Substitutions in a minibinder against a BsuPI domain protein

The binder covered a patch of beta strands and adjoining loops on its target, a bacterial intracellular proteinase inhibitor BsuPI domain-containing protein. The patch mixed leucine, valine and phenylalanine with polar and charged side chains. Every structure and binding outcome here came from computation, and none was measured.

Target sequence: MLRKRLFFFLLAATFVVAGCGQSSLKLVKAEFAESVKGLNDYVVAERTTFKSGETINIYVQVQGLQSDPDGDKFTSWPIETVKVRDSKGRLLFTQKAFSDMKTYDEKQTEFVLPFQVTLTGEKGPYRIEGIVEDGITGERLTFELGLMLE

Starting binder: MKELEKKVRDLKKKIEAKGSKIVKVLAEMRPAMGLLVSFEDSFGNPHWVEAKNEEELELAKKIMLQ

A model of the two together, with the target as the first chain:
């Protein structure tokens, strides 16, 4: 009994080390903003209804993208994909808001991945879907925001 | 012929090969870089293209709605 549990535990630990990345990617927040200047420096939008053709800011903050030493600097690889669906669930657009490696003077733990959309279309509800991927580890998270065009 | 025009005409050809056609513009989106326009075909399916500027976006609409 004890010997079988110990052997199974060692085998499971081996699979965890060999088969799992170290996961720390976490969504801190994703919300509409009136403006975004940087980490924790944004004005929250008190609305989810927008005019057709109005510029809409989205503040996105994540933790846990890998930050690897790269000479005197640190490199991370944030990949952010944005999808927009209409009220019928039809995928209207897909685009990458971020796709390039980023280099920083210091090790990073917080990342701001804001994006803007200027959406013209029929009145009604739309859904903005975000996918954040760590390009180094392959770890992913997703988020959704609903809006109304008037 | 420009790169956008070829992309749009090829997409239109694929849609027509399925027995469909574009019937209207569904939406436009202007992210920080580029411009996007989405079209509806006669089966209700969406198709989108990316343009570099407003002139290319208008050309895409012109070709698709012909």
């Amino acid at each position: 009994m004890l010997r079988k549990r110990l052997f199974f535990f060692l085998l499971a630990a081996t699979f965890v080390v060999a088969g799992c990345g170290q996961s720390s990617l976490k969504l801190v927040k994703a919300e509409f903003a009136e403006s975004v200047k940087g980490l924790n420096d944004y004005v929250v939008a008190e609305r989810t209804t927008f005019k057709s053709g109005e510029t809409i800011n989205i503040y996105v903050q994540v933790q846990g993208l890998q930050s690897d030493p790269d000479g005197d600097k640190f490199t991370s690889w944030p990949i952010e994909t944005v999808k927009v669906r209409d009220s019928k669930g039809r995928l209207l657009f897909t685009q990458k808001a971020f796709s390039d490696m980023k280099t920083y003077d210091e090790k990073q733990t917080e990342f701001v991945l804001p994006f803007q959309v200027t959406l013209t279309g029929e009145k009604g509800p739309y859904r903005i879907e975000g996918i954040v991927e760590d390009g180094i580890t392959g770890e992913r998270l997703t988020f959704e925001l609903g809006l109304m065009l008037e | 012929m420009k790169e956008l025009e070829k992309k749009v005409r090829d997409l239109k050809k694929k849609i027509e090969a399925k027995g469909s056609k574009i019937v209207k513009v569904l939406a436009e989106m202007r992210p920080a870089m580029g411009l996007l326009v989405s079209f509806e075909d006669s089966f209700g399916n969406p198709h989108w293209v990316e343009a570099k500027n407003e002139e290319e976006l208008e050309l895409a609409k012109k070709i698709m709605l012909q």

The 66-residue binder faced the target with three strands. All substitutions were in the binder, and every residue numbered above 66 belongs to the target.

1. The mutant with leucine 26 to isoleucine, arginine 30 to valine and serine 38 to leucine was predicted to bind far worse than the start. Leu26 had rested against target Arg90 and Leu92, Arg30 had paired backbones with Thr118, and Ser38 had hydrogen-bonded to the Leu92 backbone. No reliable complex emerged. Losing the serine hydroxyl may have mattered, but that substitution was not isolated.

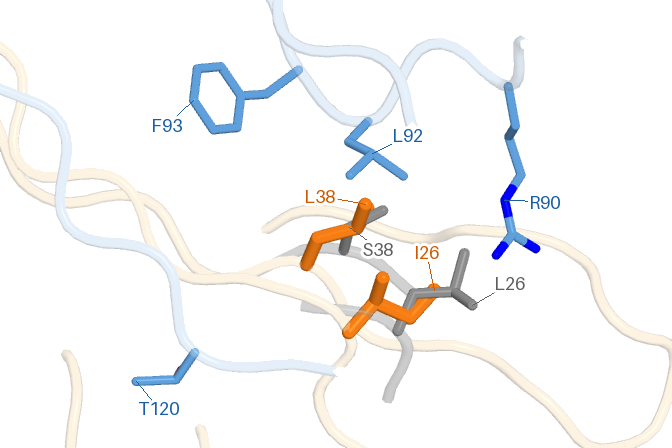
Leucine 26 to isoleucine and serine 38 to leucine, with old side chains gray, new ones orange, and target Arg90, Leu92, Phe93 and Thr120 blue. The close-ups each come from a single predicted structure, whose polar contacts are dashed; the text goes by what most predictions agree on, which may be fewer bonds.

2. Leucine 26 to tyrosine, alanine 27 to glutamine and glutamate 40 to glutamine made the binder far inferior in predicted binding, with no trustworthy placement. Ala27 had sat against target Phe93, and Glu40 had formed a salt bridge with Arg90, which neutral glutamine could not reproduce.

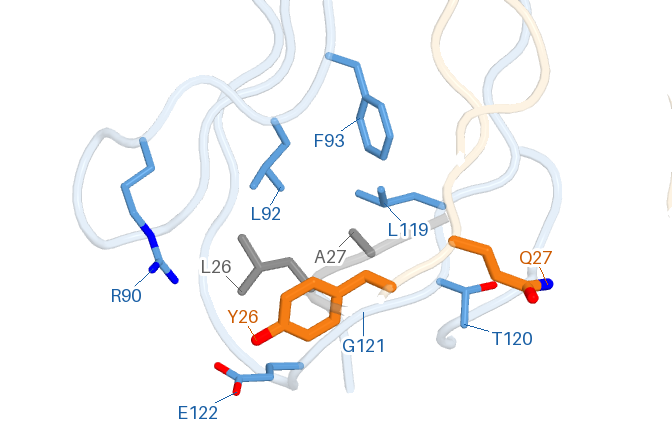
Leucine 26 to tyrosine and alanine 27 to glutamine, overlaid on the earlier pose near target Arg90, Leu92 and Phe93.

3. Relative to the start, alanine 27 to proline with serine 38 to glutamate seemed to strongly disfavor the modelled complex. Both original residues had touched target Phe93, and the mutant found no convincing pose. Proline may have distorted the first strand, while glutamate would have brought charge beside hydrophobic side chains.

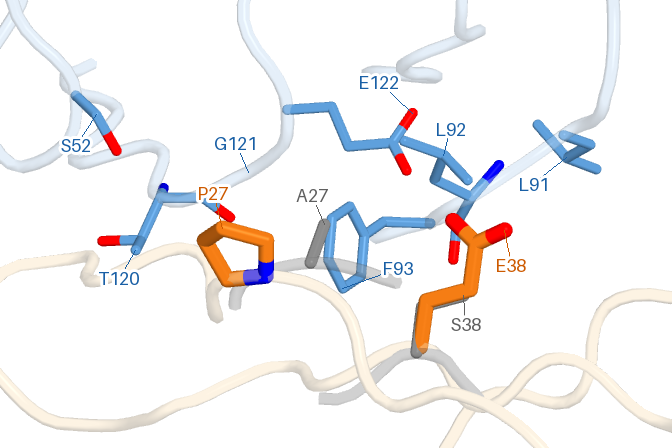
Serine 38 to glutamate and alanine 27 to proline, overlaid on the earlier pose near target Leu91, Leu92 and Phe93.

4. With lysine 18 to serine, leucine 36 to valine and proline 46 to alanine in place, predicted engagement was far worse. Helical Lys18 had made no steady contact, whereas Leu36 had leaned on target Phe93 and Gln95, and Pro46 on Arg90. The mutant could not be placed reliably, leaving the cause unclear.

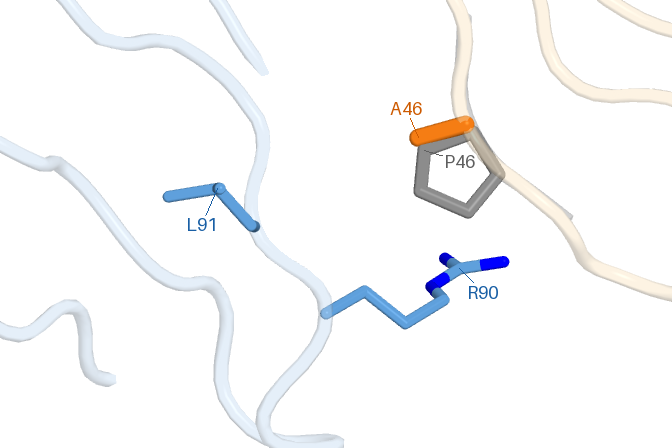
Proline 46 to alanine, overlaid on the earlier pose beside target Arg90 and Leu91.

5. For alanine 27 to glutamine, arginine 30 to proline and leucine 36 to phenylalanine, computed binding was much worse, and the pose was uncertain. Two side chains that had met target Phe93 grew, possibly crowding it. Proline also removed the backbone NH at a position previously paired with Thr118.

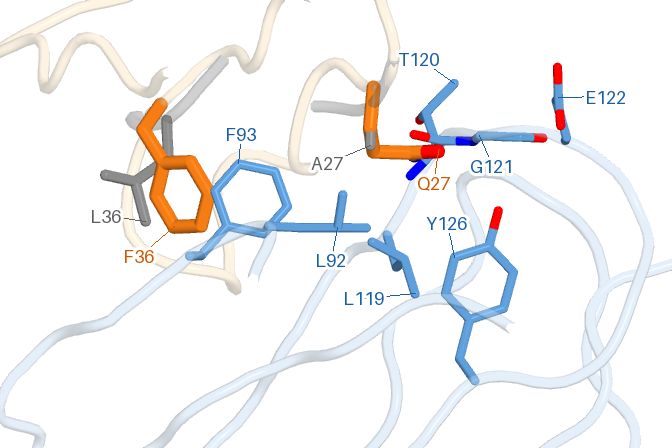
Alanine 27 to glutamine and leucine 36 to phenylalanine, overlaid on the earlier pose near target Leu92, Phe93 and Leu119.

6. Proline 46 to valine left predicted binding about on par with the start, which remained the best design so far. In the third strand, valine kept the contact with target Arg90 and added Leu92. The Val25 and Leu26 backbones replaced Glu28 in bonding to Thr120, while Leu26 left Arg90 and Met29 left Val117. Gains and losses may have cancelled.

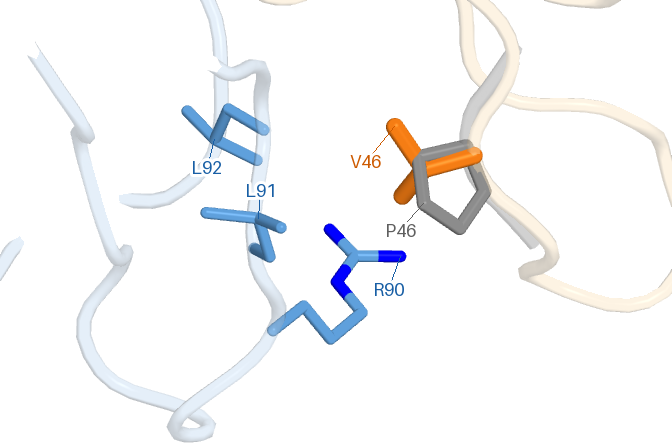
Proline 46 to valine beside target Arg90, Leu91 and Leu92, with the old binder overlaid on the new pose.

7. Lysine 24 to alanine, methionine 29 to phenylalanine and arginine 30 to aspartate were predicted to heavily disfavor complex formation, and gave no dependable structure. Alanine could not keep Lys24's salt bridge to target Glu122. Flexible Met29 had nestled among Val84, Phe93 and Val117, where a rigid ring perhaps fitted poorly.

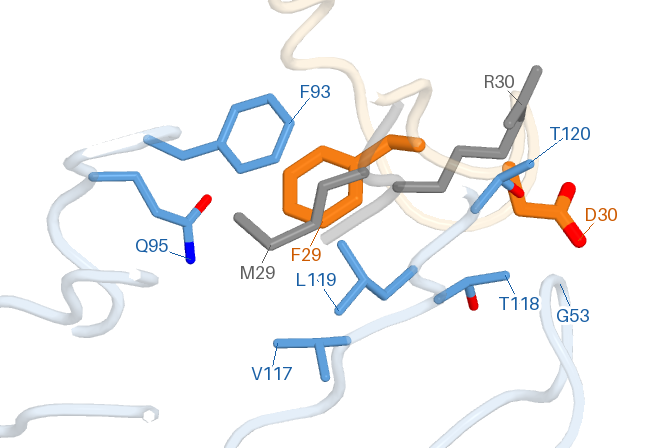
Methionine 29 to phenylalanine and arginine 30 to aspartate, overlaid on the earlier pose near target Phe93, Val117 and Thr118.

8. With glutamate 28 to tyrosine, methionine 33 to leucine and proline 46 to threonine, the target was engaged far worse in the model. Glu28 had paired backbones with target Thr120, Met33 had grazed Gln95, and Pro46 had met Arg90. No credible pose remained, and those contacts did not explain the loss.

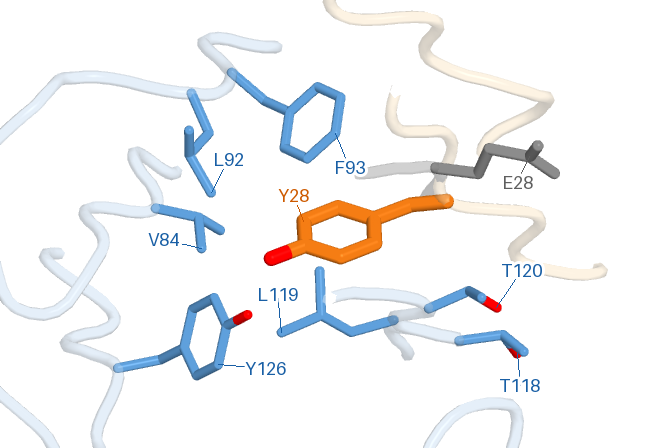
Glutamate 28 to tyrosine, overlaid on the earlier pose near target Thr118, Leu119 and Thr120.

9. The single mutant leucine 26 to tryptophan was predicted to bind far worse. Leucine had lain against target Arg90 and Leu92, and this substitution alone left the binder without a reliable pose. The bulky indole was probably too large for that spot.

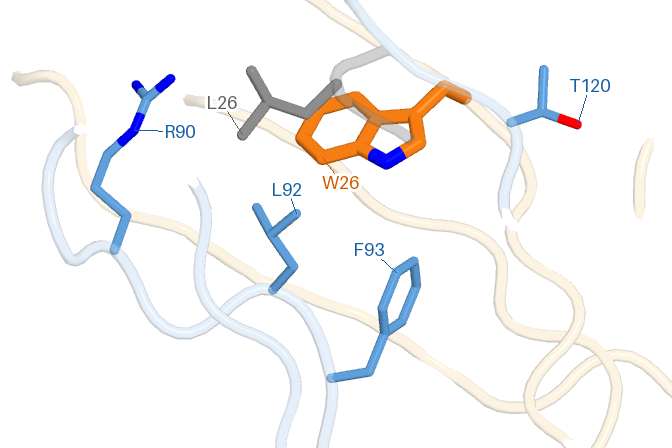
Leucine 26 to tryptophan, overlaid on the earlier pose near target Arg90, Leu92, Phe93 and Thr120.

10. Leucine 4 to histidine made the binder superior in predicted binding and was carried forward. Neither residue at this helix position touched the target steadily, yet the first strand changed partners. The Val25 and Leu26 backbones bonded to target Thr120 in place of Glu28, and Arg30 now paired with Gln116, suggesting a slide of two residues. Lys24 lost its Glu122 salt bridge, and Leu26 left Arg90. The contacts did not reveal how histidine brought this about.

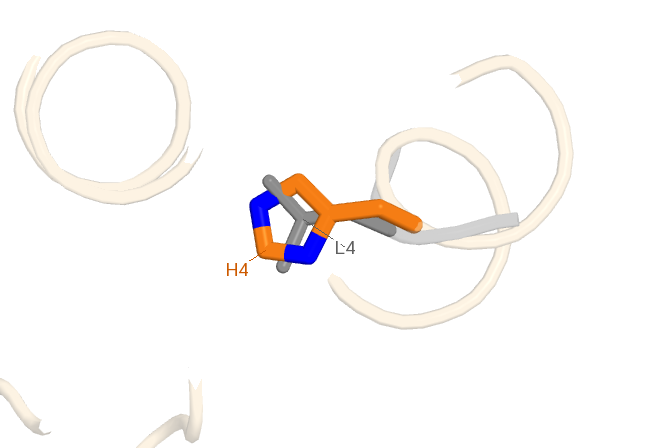
Leucine 4 to histidine, with the old binder overlaid on the new pose and no target residue near enough to draw.

11. Relative to the new best design so far, leucine 26 to phenylalanine with serine 38 to lysine seemed to sharply disfavor the computed complex, leaving its geometry unresolved. Leu26 had touched target Leu92 and paired with Thr120 and Gly121, while Ser38 had bonded to the Leu92 backbone. The result echoed the earlier aromatics at position 26, although the long, charged lysine could equally have been responsible.

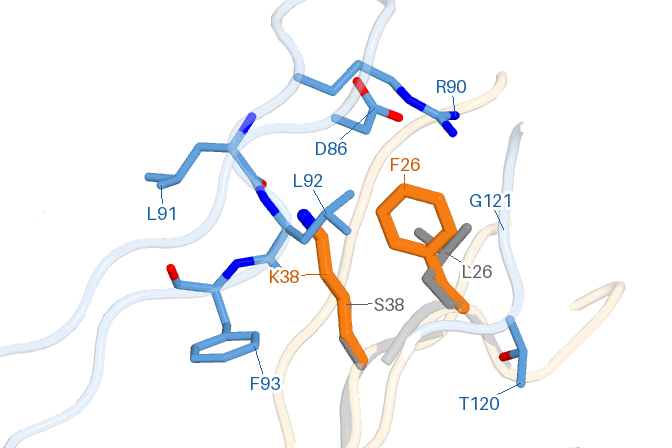
Leucine 26 to phenylalanine and serine 38 to lysine, overlaid on the earlier pose near target Leu92, Thr120 and Gly121.

12. With proline 46 to valine, now alongside His4, predicted engagement was worse. Both proline and valine touched target Arg90 and Leu92, so valine added no partner this time. Lys24 regained Glu122, but Val25 and Leu26 lost backbone bonds to Thr120 and Gly121 respectively, and Met29 left Ala97. Those losses may have outweighed the salt bridge.

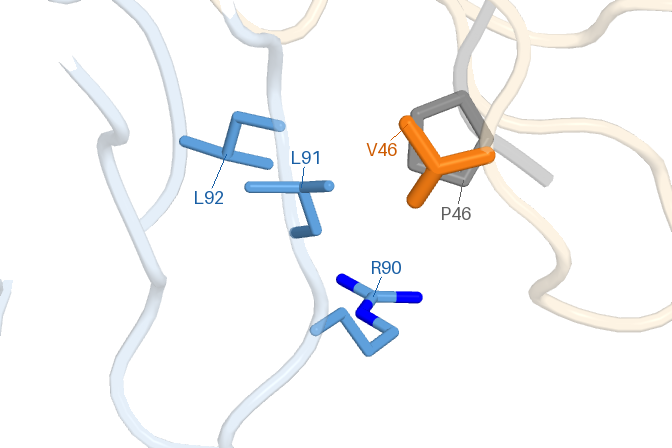
Proline 46 to valine beside target Arg90, Leu91 and Leu92.

13. For arginine 30 to phenylalanine with glutamate 40 to glutamine, modelled binding was far worse, with no believable pose. Arg30 had paired backbones with target Gln116, and Glu40 had offset the charge of Arg90. As in mutant 2, the missing salt bridge was a plausible but unisolated cause.

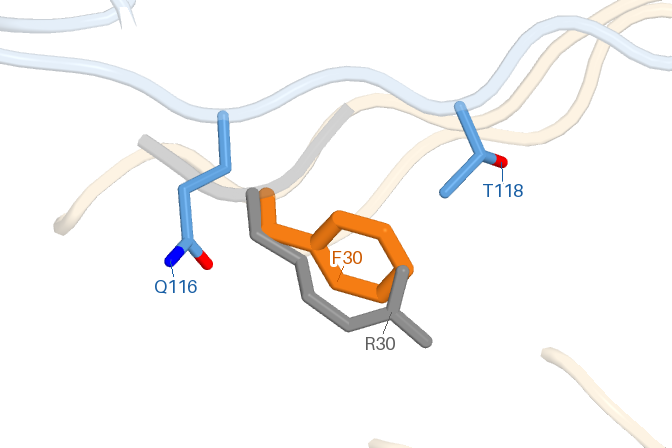
Arginine 30 to phenylalanine beside target Gln116 and Thr118.

14. Leucine 35 to phenylalanine, leucine 36 to valine and proline 46 to valine made the binder far superior in predicted binding, and all three were kept. Their target partners stayed the same: Gln95 for the backbone of residue 35, Phe93 and Gln95 for residue 36, and Arg90 and Leu92 for residue 46. Ala27 and Ser38 gained packing against Leu92, while Leu26 lost one bond to Thr120. Valine and phenylalanine suit beta strands and may have settled the sheet. Since Val46 alone had hurt, the gain presumably needed one or both of the others.

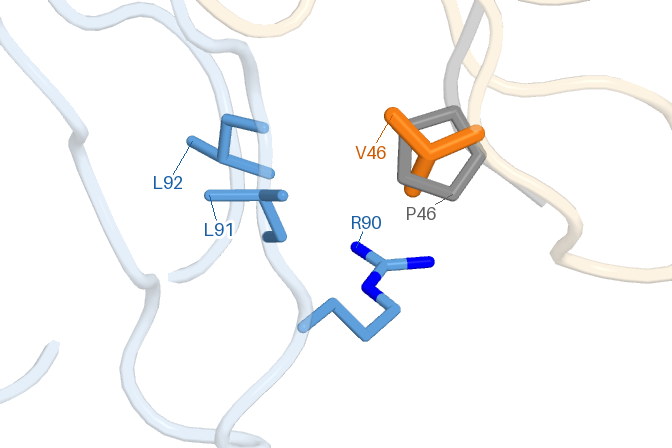
Proline 46 to valine in the triple mutant, beside target Arg90, Leu91 and Leu92.

15. Against that design, glutamate 28 to aspartate with phenylalanine 35 to leucine was predicted to strongly disfavor complex formation. Asp28 kept Glu28's backbone pairing with target Thr118, but residue 35 went from bonding Gln95 to merely brushing it, and Ala32 left Phe98. This hinted that Phe35 mattered, though aspartate's poor strand propensity could also have contributed.

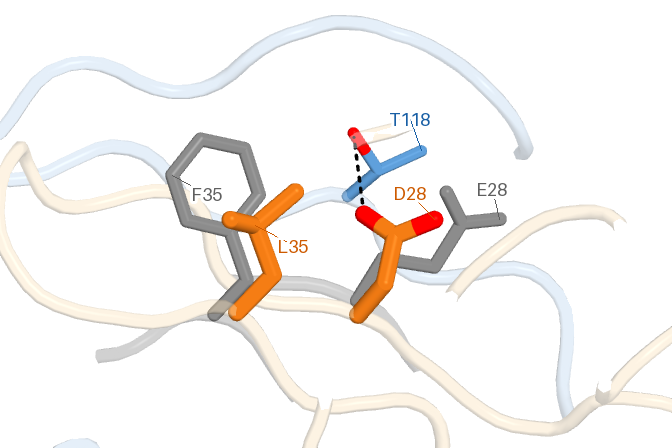
Glutamate 28 to aspartate and phenylalanine 35 to leucine, with target Thr118.

16. With alanine 27 to leucine, glycine 34 to glutamine and phenylalanine 35 to histidine, computed engagement was far worse. Leu27 reached beyond target Leu92 and Phe93 to Leu119 and Tyr126, but the binder moved, and Val25 and Leu26 lost backbone bonds around Thr120 and Gly121. Residue 34 kept only its light touch on Gln95, losing Lys96 and Ala97, and His35 made no steady contact.

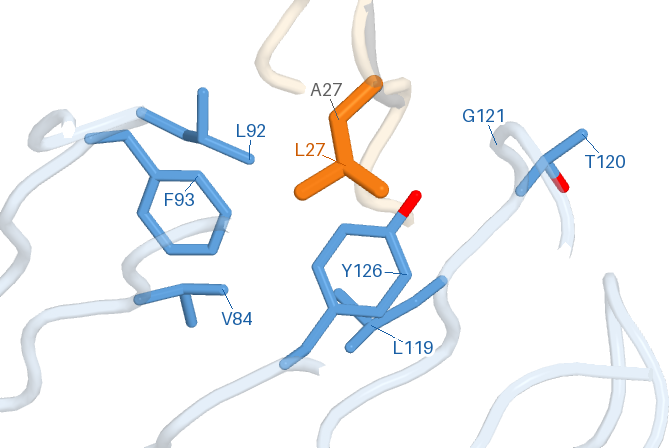
Alanine 27 to leucine near target Leu92, Phe93, Leu119 and Tyr126, with the old binder overlaid on the new pose.

17. The mutant with valine 25 to leucine and alanine 27 to leucine was expected to bind far worse. Leu27 again reached target Leu119 and Tyr126, and the binder again shifted. Residues 25 and 26 lost their backbone bonds, Glu28 returned from Thr118 to Thr120, and Lys24 recovered Glu122. As the substitution shared with mutant 16, Leu27 probably pushed the strand toward its starting alignment.

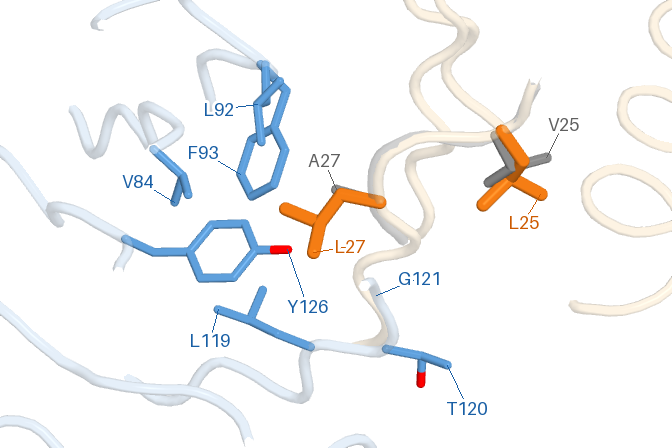
Alanine 27 to leucine and valine 25 to leucine near target Phe93, Leu119, Thr120 and Tyr126, with the old binder overlaid on the new pose.

18. Proline 31 to alanine with methionine 33 to alanine made predicted binding superior to that of the best design so far, and both were kept. Ala31 retained the contact with target Ala97 and added Phe115. Loop residue 33 exchanged Asp100 for Ala97 and Phe98, and both Ala32 and Ala33 formed backbone bonds with Ala97, although Met29 left Val117. Removing the proline ring and the long methionine may have let the loop lie closer.

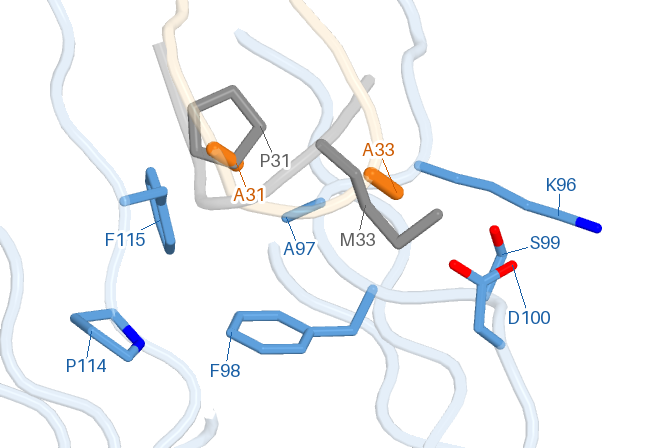
Methionine 33 to alanine and proline 31 to alanine near target Ala97, Phe98, Asp100 and Phe115.

Mutant 18 was the overall best, carrying His4, Ala31, Ala33, Phe35, Val36 and Val46. Its interface was modelled with confidence, and its predicted binding was far better than the start's.

Final binder: MKEHEKKVRDLKKKIEAKGSKIVKVLAEMRAAAGFVVSFEDSFGNVHWVEAKNEEELELAKKIMLQ

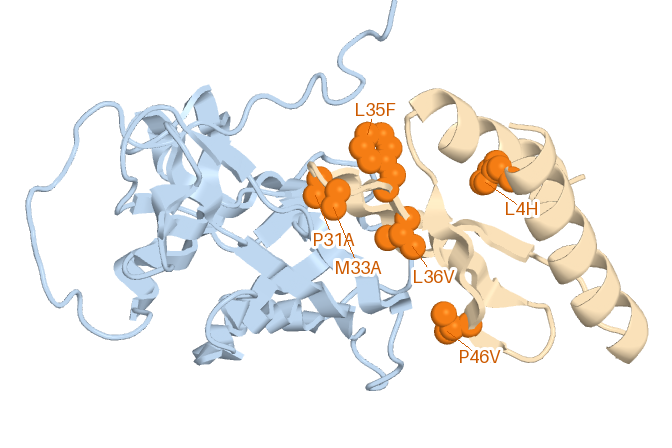
The final complex, with the target pale blue, the binder pale orange and the substituted side chains as orange spheres.

The predictions favored a binder whose Leu26, Glu28 and Arg30 backbones paired along the target from Gly121 to Gln116, followed by small residues at 31 to 33 against Ala97 and Phe98. They favored modest hydrophobic side chains over target Leu92 and Phe93, namely Leu26, Ala27, Met29 and Val36, with the unvaried Trp48 alongside. Phe35, Val36 and Val46 were supported as a set. Ser38's bond to the Leu92 backbone and Glu40's salt bridge to Arg90 looked worth keeping, though neither was tested alone.

The predictions argued against aromatics at 26, anything larger than alanine at 27, and new prolines in the first strand, although only tryptophan 26 was isolated. Extra side-chain contacts did not appear to pay when they came at the cost of the favored backbone pairing.